Biochemist: The target is bacterial ribokinase: MSAPRVVVVGSSNTDMVIKSKNLPRVGETVIGGEFFMAAGGKGANQAVAASRAGAHTTFVARLGDDMFGRKALENFQKEAINTDFLVIDREAPSGIALIFIDAQGENIISVAPGANARLSPEDVERAEEAISRADVTLMELEIALETVERAVEMASAAAGKVILNPAPGRKLPSSLLARIDFLTPNETEAALLTELTVDSNKAAERAGEKLRGLGVGAVIITRGRKGALIVADSVTHIPAKKVKAVDTVGAGDAFNGALAVAIAEGRELKEAVEFAAAAGALACTRYGAQPSMPSRKEIDEIMRT
The starting design is a 74-residue minibinder: SFKEALLEFLASGDPDLEEVLEAFVMLFVEEMFQPGDDDDDDPPEDIPEELLDIIQKIARAESPEEVRDLLKSL

The two are predicted to dock like this:
């Protein structure tokens, strides 16, 4: 059996992180701060997660012609991601996030999208053959909506499945939602999409049913420590794996990348979401986004417990 | 000053671009949030857009001379 084929269309960032005792404020000296850079962007995180979970992963994205873009490209190649459709933007810089974190874990974040904002329908069209052959095409919302719409149009016309991680939260047109096989909002994103309060099991079911009524094939609402809720022909609750969480930053991207792999392997939806939840839980036990993504072996091991 | 300190750092060795970015960010943070700088506004809720722009320009630089020219223009 050949490896499952996953195409990710999405963002890539370089995160620049400063840890200090206190968030910067006028009148307070920032002393003894710790600085590091880390690979980020939801698309990039999900592509790494899918690759580590065992897929042949193609990443369709834009990077700047700069040190950040070159480092990101090198990293994707080390992760065995197919980079044939990474576009080097000669005019826009690579996307970045500057993140300040205090001793209490509070943060200030600013994002300059850079080249991510220029990922275009035309860039996606150049990847048409990869998308048409993909078992799963996976997208998120850190890129232009028109580019997501084009990717969904192309992927939905092919034989594979379409997964949209609707993050960050925003309103989406029903014409887009009708083409989505699997939608993976968290509770806040589900509330935004449906204009419903999502604060209970029944409220989450109602939100999922509303999204199904708009044409979404199945809705998987992630609920953190409460696990995940599948709303399809029937409603199924998947309990969370109990782990000692140290950093949840990569959990959603680990979940979506692993879900894409499990769906691409042809697993039944309940089992696919269990696999994804296991990956998300493992990511919580480690610091960082991309460094926290578990290997296939690790996911399989925690699934046996 | 912030600018003078950074230019001195660049002159004191041959730092790679990542070291330059770290120095720039940390020195900018010290300058932006320095206590006792009089009529400064309340702290911003977000990191200034200008900082991100400069970081991106430094990341594009093809030579140390280009970085020095950029910083002098600040």
């Amino acid at each position: 059996m050949s490896a499952p084929r996953v195409v990710v269309v999405g963002s890539s960032n370089t995160d620049m992180v400063i840890k200090s005792k206190n968030l910067p404020r006028v009148g307070e000296t920032v002393i003894g701060g710790e600085f590091f850079m880390a690979a980020g962007g939801k698309g990039a995180n999900q592509a790494v997660a899918a690759s580590r979970a065992g897929a042949h992963t193609t990443f369709v994205a834009r990077l700047g012609d700069d040190m950040f873009g070159r480092k990101a490209l090198e990293n994707f190649q080390k992760e065995a991601i197919n980079t044939d459709f990474l576009v080097i933007d000669r005019e826009a810089p690579s996307g970045i996030a500057l993140i300040f974190i205090d001793a209490q874990g509070e943060n200030i974040i600013s994002v300059a999208p850079g080249a991510n904002a220029r990922l275009s329908p035309e860039d996606v069209e150049r990847a048409e053959e990869a998308i048409s052959r993909a078992d799963v095409t996976l997208m998120e919302l850190e890129i232009a909506l028109e580019t997501v719409e084009r990717a969904v149009e192309m992927a939905s016309a092919a034989a594979g499945k379409v997964i949209l991680n609707p993050a960050p939260g925003r309103k989406l047109p029903s014409s887009l939602l009708a083409r989505i096989d699997f939608l993976t909002p968290n509770e806040t994103e589900a509330a935004l999409l449906t204009e419903l309060t999502v604060d209970s099991n029944k409220a989450a079911e109602r939100a999922g049913e509303k999204l199904r009524g708009l044409g979404v094939g199945a809705v998987i609402i992630t609920r953190g420590r409460k696990g995940a809720l599948i709303v399809a022909d029937s409603v199924t609750h998947i309990p969370a794996k109990k782990v000692k969480a140290v950093d949840t930053v990569g959990a959603g991207d680990a979940f979506n990348g692993a879900l894409a792999v499990a769906i691409a392997e042809g697993r039944e939806l309940k089992e696919a979401v269990e696999f994804a939840a296991a990956a998300g839980a493992l990511a919580c036990t480690r610091y960082g986004a991309q460094p926290s993504m578990p290997s296939r072996k690790e996911i399989d091991e925690i699934m046996r417990t | 000053s912030f600018k003078e300190a950074l230019l001195e750092f660049l002159a004191s060795g041959d730092p790679d671009l990542e070291e330059v970015l770290e120095a720039f960010v940390m020195l900018f943070v010290e300058e932006m949030f320095q206590p006792g700088d009089d009529d400064d506004d309340d702290p911003p809720e977000d990191i200034p857009e200008e900082l991100l722009d400069i970081i991106q320009k430094i990341a594009r630089a093809e030579s140390p001379e280009e970085v020095r020219d950029l910083l002098k223009s600040l």
Where do they meet?

Structural biologist: Binder helices 2 and 3 cover a largely hydrophobic surface, including target strand residues Ile18, Phe35, Ile96 and Leu98 and helical residues Met67 and Phe68. All structures and binding outcomes here are computed and await experimental testing.

Biochemist: What happens to the binder with valine in place of Leu17, phenylalanine in place of Leu21 and aspartate in place of Arg60?

Structural biologist: Predicted affinity decreases sharply, and no reliable pose emerges. Both leucines originally touch target Met67, while Arg60 hydrogen-bonds to the target backbone at Arg90 and Glu91. Aspartate near target Asp66 and Glu91 could be repelled, though its effect isn't isolated.

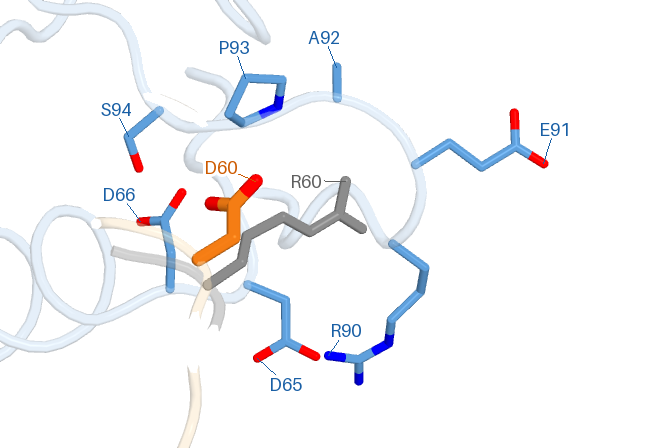
Aspartate in place of Arg60, overlaid on the earlier pose near target Asp66, Arg90 and Glu91, with the old side chain gray, the new orange and target residues blue. Throughout, dashed lines are the polar contacts of just the one model drawn; the text goes by what most predictions agree on, which may be fewer bonds.

Biochemist: How about proline in place of Glu22, leucine in place of Asp42, tyrosine in place of Asp46 and phenylalanine in place of Gln56?

Structural biologist: This design is predicted to bind worse, with uncertain placement. Proline may distort helix 2 where it meets target Phe35, and phenylalanine cannot reproduce Gln56's hydrogen bond to the target's Ser94 backbone.

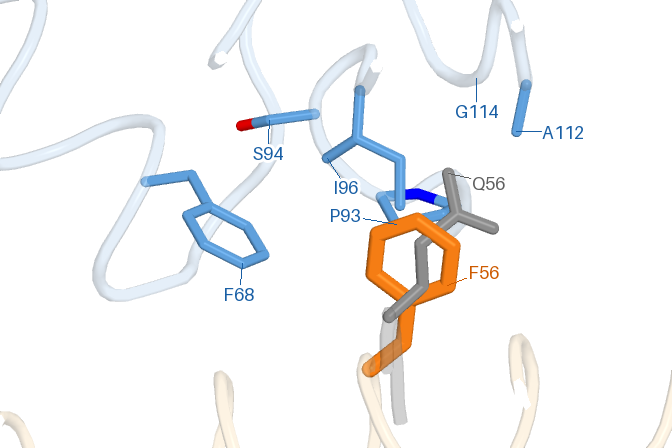
Phenylalanine in place of Gln56, near target Pro93, Ser94 and Ile96.

Biochemist: And aspartate in place of Glu45?

Structural biologist: Predicted affinity is essentially unchanged, so the starting design remains the current lead. This helix 3 glutamate only grazes target Ile108, and aspartate keeps the charge without any lasting contact.

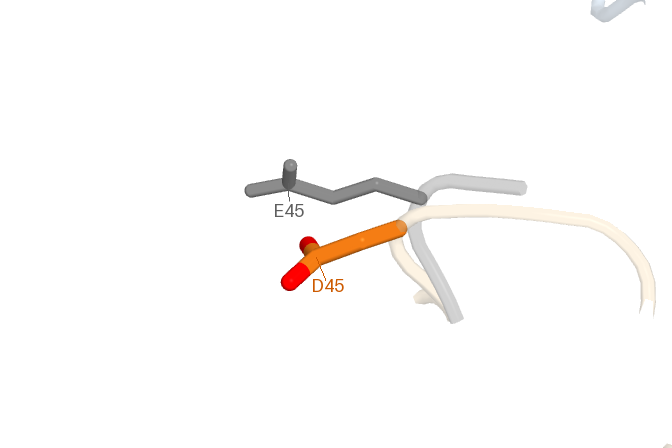
Aspartate in place of Glu45, with no target residue close enough to draw.

Biochemist: What about valine in place of Leu21 and leucine in place of Val29?

Structural biologist: The pair is computed to be favorable, making this the current lead. On helix 2, residue 21 switches from target Met67 and Phe68 to Met37. Residue 29 trades packing against target Val30 and Phe100 for glancing contact with Ile18 and Leu23. These contacts don't readily explain the gain.

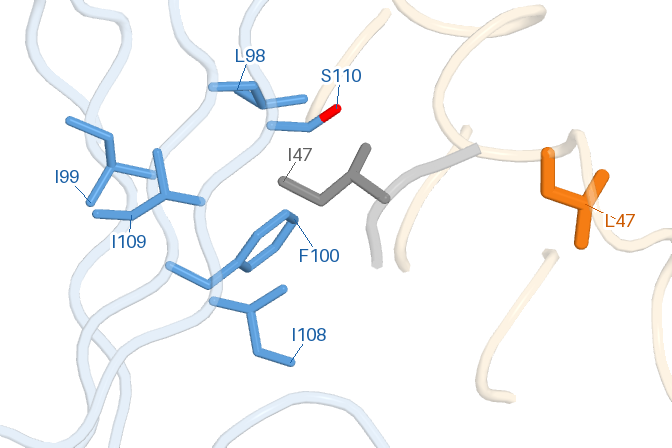
Isoleucine

Biochemist: Before that pair is introduced comes another design built on the starting sequence. What do glutamate in place of Met26, isoleucine in place of Val29, leucine in place of Asp40 and leucine in place of Ile47 do?

Structural biologist: Predicted affinity decreases relative to the start, leaving the pose unresolved. Glutamate puts charge where Met26 meets target Ile18, and leucine may fit differently from Ile47 against target Leu98, Phe100 and Ile108. Val21 and Leu29 are the replacements carried forward.

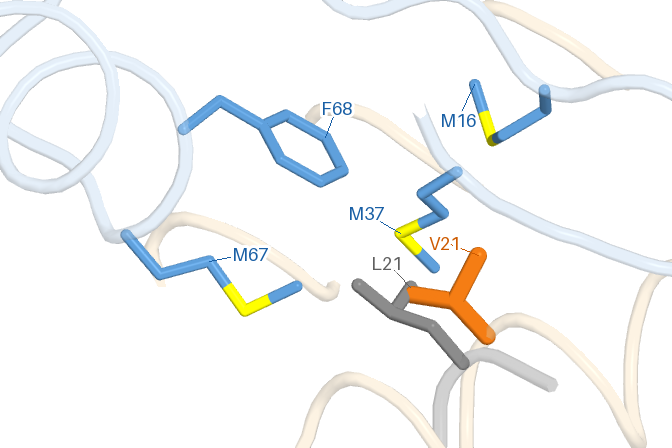
Valine in place of Leu21, near target Met16, Met37, Met67 and Phe68.

Biochemist: On the current lead, what about alanine in place of Pro44, threonine in place of Ile55 and tryptophan in place of Gln56?

Structural biologist: That is computed to be unfavorable, and the binder shifts. Ile55 contacts target Met16, Phe68 and Ile96, whereas threonine keeps only Phe68. Trp56 exchanges the hydrogen bond to target Ser94 for one to Asp66, and Ala44 settles against target Ile108. Lost hydrophobic packing may outweigh the new contacts.

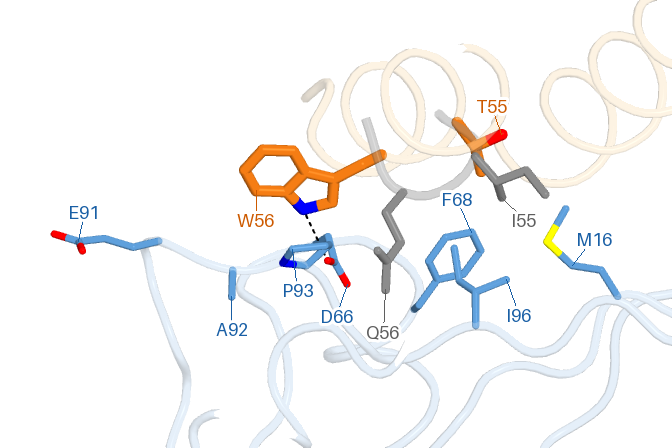
Tryptophan in place of Gln56 and threonine in place of Ile55, near target Asp66, Phe68 and Ile96.

Biochemist: And arginine in place of Leu51?

Structural biologist: It is predicted to bind far worse. Leu51 on helix 3 rests against target Leu98, but arginine finds no stable partner and the binder moves. This lone replacement suggests that the position needs a nonpolar side chain.

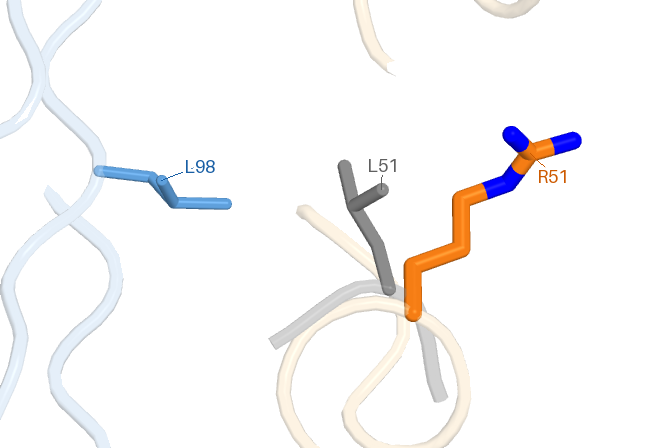
Arginine in place of Leu51, near target Leu98.

Biochemist: What of tyrosine in place of Leu17, alanine in place of Glu30 and arginine in place of Gln56?

Structural biologist: Predicted affinity decreases greatly, with no dependable pose. Alanine cannot make Glu30's hydrogen bond to the target's Arg25 backbone. Tyrosine might crowd target Met67, and arginine may fit poorly beside target Pro93.

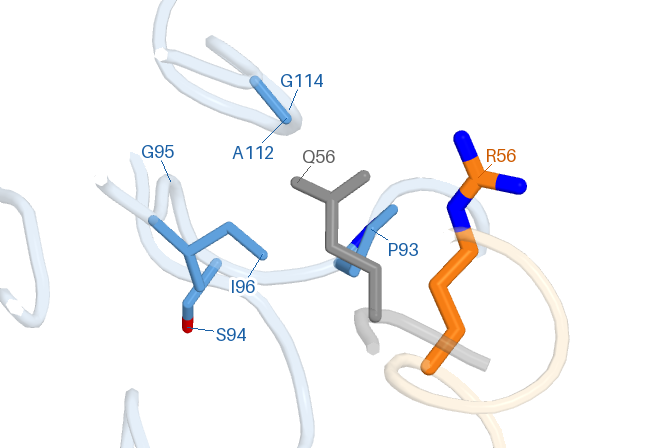
Arginine in place of Gln56, near target Pro93, Ser94 and Ile96.

Biochemist: Suppose we have methionine in place of Glu18, isoleucine in place of Leu27, valine in place of Pro43 and glutamate in place of Ile55?

Structural biologist: Together they are computed to be strongly unfavorable, and the placement is unclear. Burying charge at Ile55's hydrophobic site is a plausible cause, though Glu18's contacts with target Met37 and Met67, or Leu27's with target Val26, could also suffer.

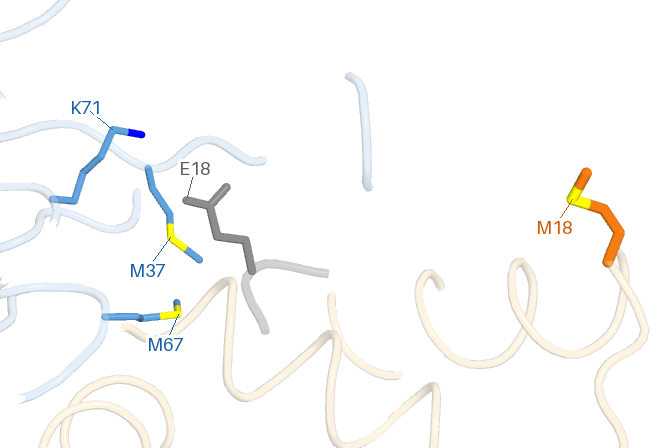
Methionine in place of Glu18, overlaid on the earlier pose near target Met37, Met67 and Lys71.

Biochemist: How about methionine in place of Gln56 and leucine in place of Ala59?

Structural biologist: The design is predicted to bind much worse and has no convincing pose. Methionine lacks glutamine's hydrogen-bonding amide. Ala59 forms a backbone hydrogen bond with target Met67 beside Phe68, a close approach that leucine may obstruct.

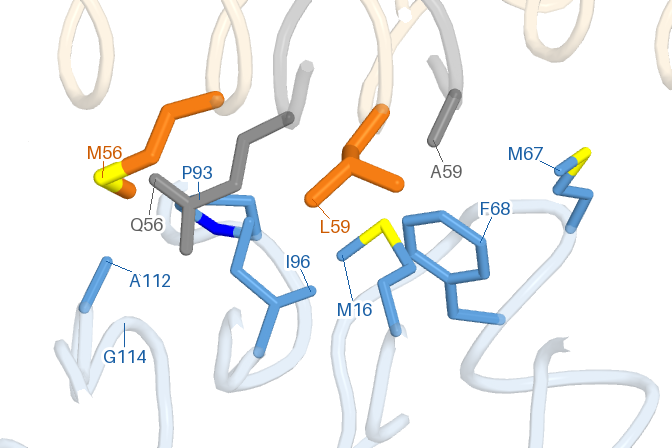
Methionine in place of Gln56 and leucine in place of Ala59, overlaid on the earlier pose near target Met67, Phe68 and Pro93.

Biochemist: And tryptophan in place of Glu18, aspartate in place of Glu30, alanine in place of Ile47 and leucine in place of Ile55?

Structural biologist: There is a large decrease in predicted affinity. Tryptophan may be too bulky beside target Met37 and Met67, while alanine offers target Leu98 and Ile108 less surface than Ile47 does. Without a trustworthy pose, the cause stays open.

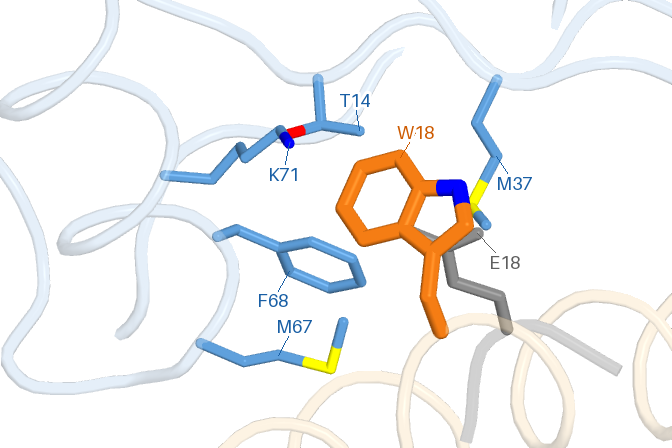
Tryptophan in place of Glu18, near target Met37, Met67 and Lys71.

Biochemist: What does methionine in place of Leu17 do?

Structural biologist: Predicted affinity increases, and this becomes the current lead. Both side chains touch target Met67, but flexible, unbranched methionine may conform better. Elsewhere, binder Phe33 gains a backbone hydrogen bond with target Gly27, and binder Ala59 adds packing against target Asp66 and Met67.

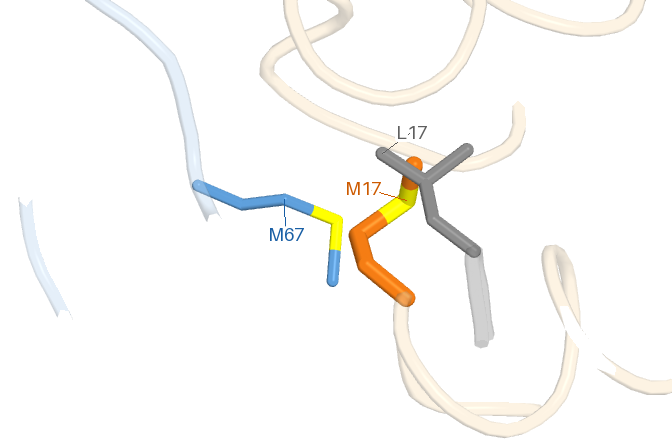
Methionine in place of Leu17, near target Met67.

Biochemist: What about aspartate in place of Glu18, leucine in place of Asp39 and arginine in place of Glu62?

Structural biologist: This design is predicted to bind better, and all three replacements carry forward. Asp18 preserves a salt bridge with target Lys71 but leaves Met67. In the binder's loops, Leu39 has no steady partner, while Arg62 gains a salt bridge with target Asp65. That pairing may help despite the like charge of nearby target Arg70.

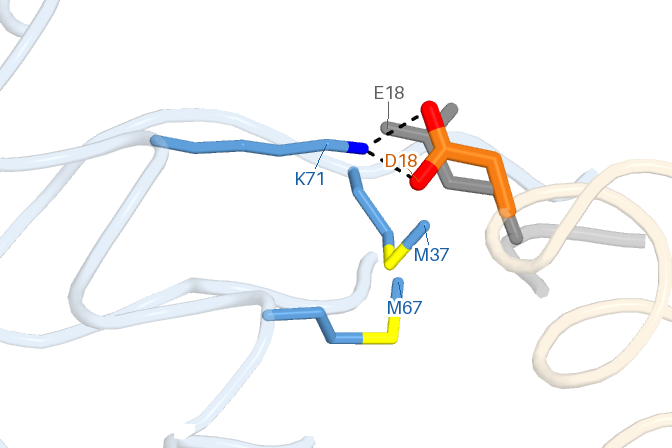
Aspartate in place of Glu18, near target Met37, Met67 and Lys71.

Biochemist: And isoleucine in place of the binder's Leu71?

Structural biologist: It is computed to be unfavorable. Neither side chain on helix 4 steadily touches the target, so direct contacts don't explain it. Isoleucine's branching near the backbone might disturb the binder's own packing.

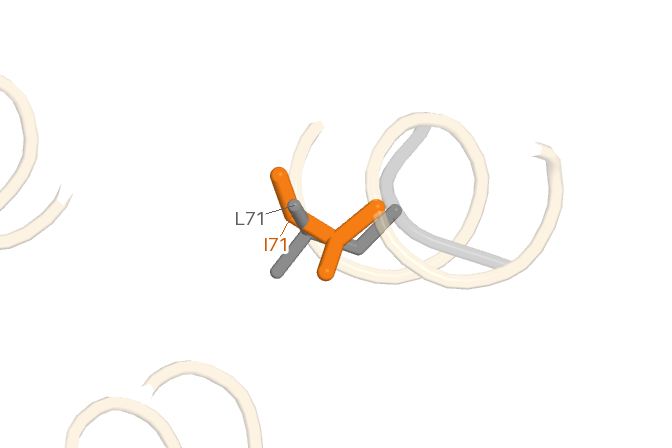
Isoleucine in place of Leu71, with no target residue close enough to draw.

Biochemist: How about lysine in place of Glu30, phenylalanine in place of Pro44, valine in place of Pro48 and glycine in place of Ala59?

Structural biologist: Predicted affinity increases, making this the current lead. Where Pro44 only brushes target Val26, Phe44 lies against Pro24 and Ile108, plausibly adding hydrophobic burial. Gly59 gives up packing but retains the backbone bond to target Met67. Val48 touches the target lightly, and residue 30 is now disengaged with either side chain. No single replacement can take the credit.

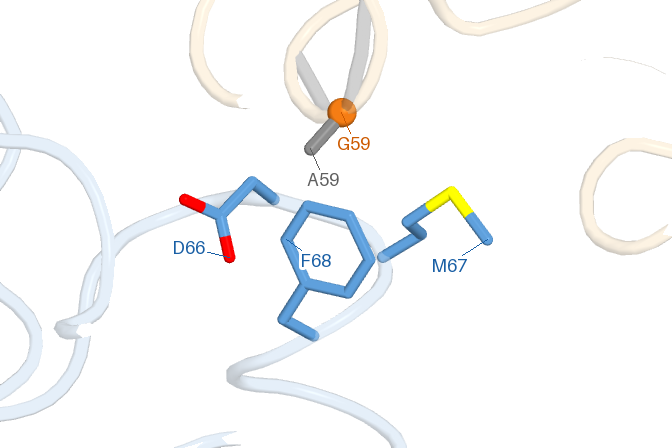
Glycine in place of Ala59, near target Asp66, Met67 and Phe68.

Biochemist: And asparagine in place of Pro35, proline in place of Leu39 and tryptophan in place of Gln56?

Structural biologist: Predicted binding is about the same, so the current lead stays. Asn35 loses target Thr29, Pro39 loosens contact with target Val26, and Trp56 keeps only target Pro93. Gains elsewhere, including binder Val48 against target Phe100, may compensate. Gln56's hydrogen bond therefore seems dispensable here.

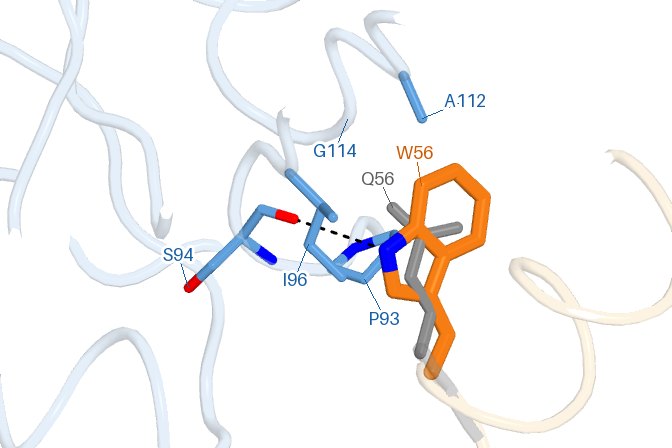
Tryptophan in place of Gln56, near target Pro93, Ser94 and Ile96.

Biochemist: Which design is best overall?

Structural biologist: The one carrying Met17, Asp18, Val21, Leu29, Lys30, Leu39, Phe44, Val48, Gly59 and Arg62, which is predicted to bind far better than the start: SFKEALLEFLASGDPDMDEVVEAFVMLFLKEMFQPGDDLDDDPFEDIVEELLDIIQKIGRARSPEEVRDLLKSL

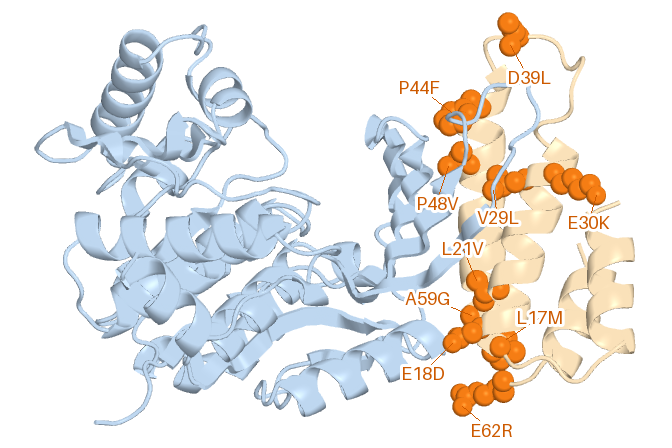
The final complex, with the target pale blue, the binder pale orange and side chains differing from the start as orange spheres.

Biochemist: What does this target want from a binder?

Structural biologist: The predictions favor a hydrophobic face across two helices. On helix 2, Met17, Val21, Val25 and Leu29 cover the target from Met67 to Ile18 and Phe100. On helix 3, Phe44 reaches target Pro24 and Ile108, while Leu51, Leu52 and Ile55 cover target Leu98, Ile96 and Phe68.

Around that face, they favor a small residue at binder position 59, an acid at 18 facing target Lys71, arginine at 62 facing target Asp65, and Arg60 bonding to the target backbone. They disfavor charge at 51 and isoleucine at 71. Combined replacements also suggest, less certainly, avoiding polarity at 55, bulk at 59, aromatic rings at 17, 18 or 21, and proline within helix 2.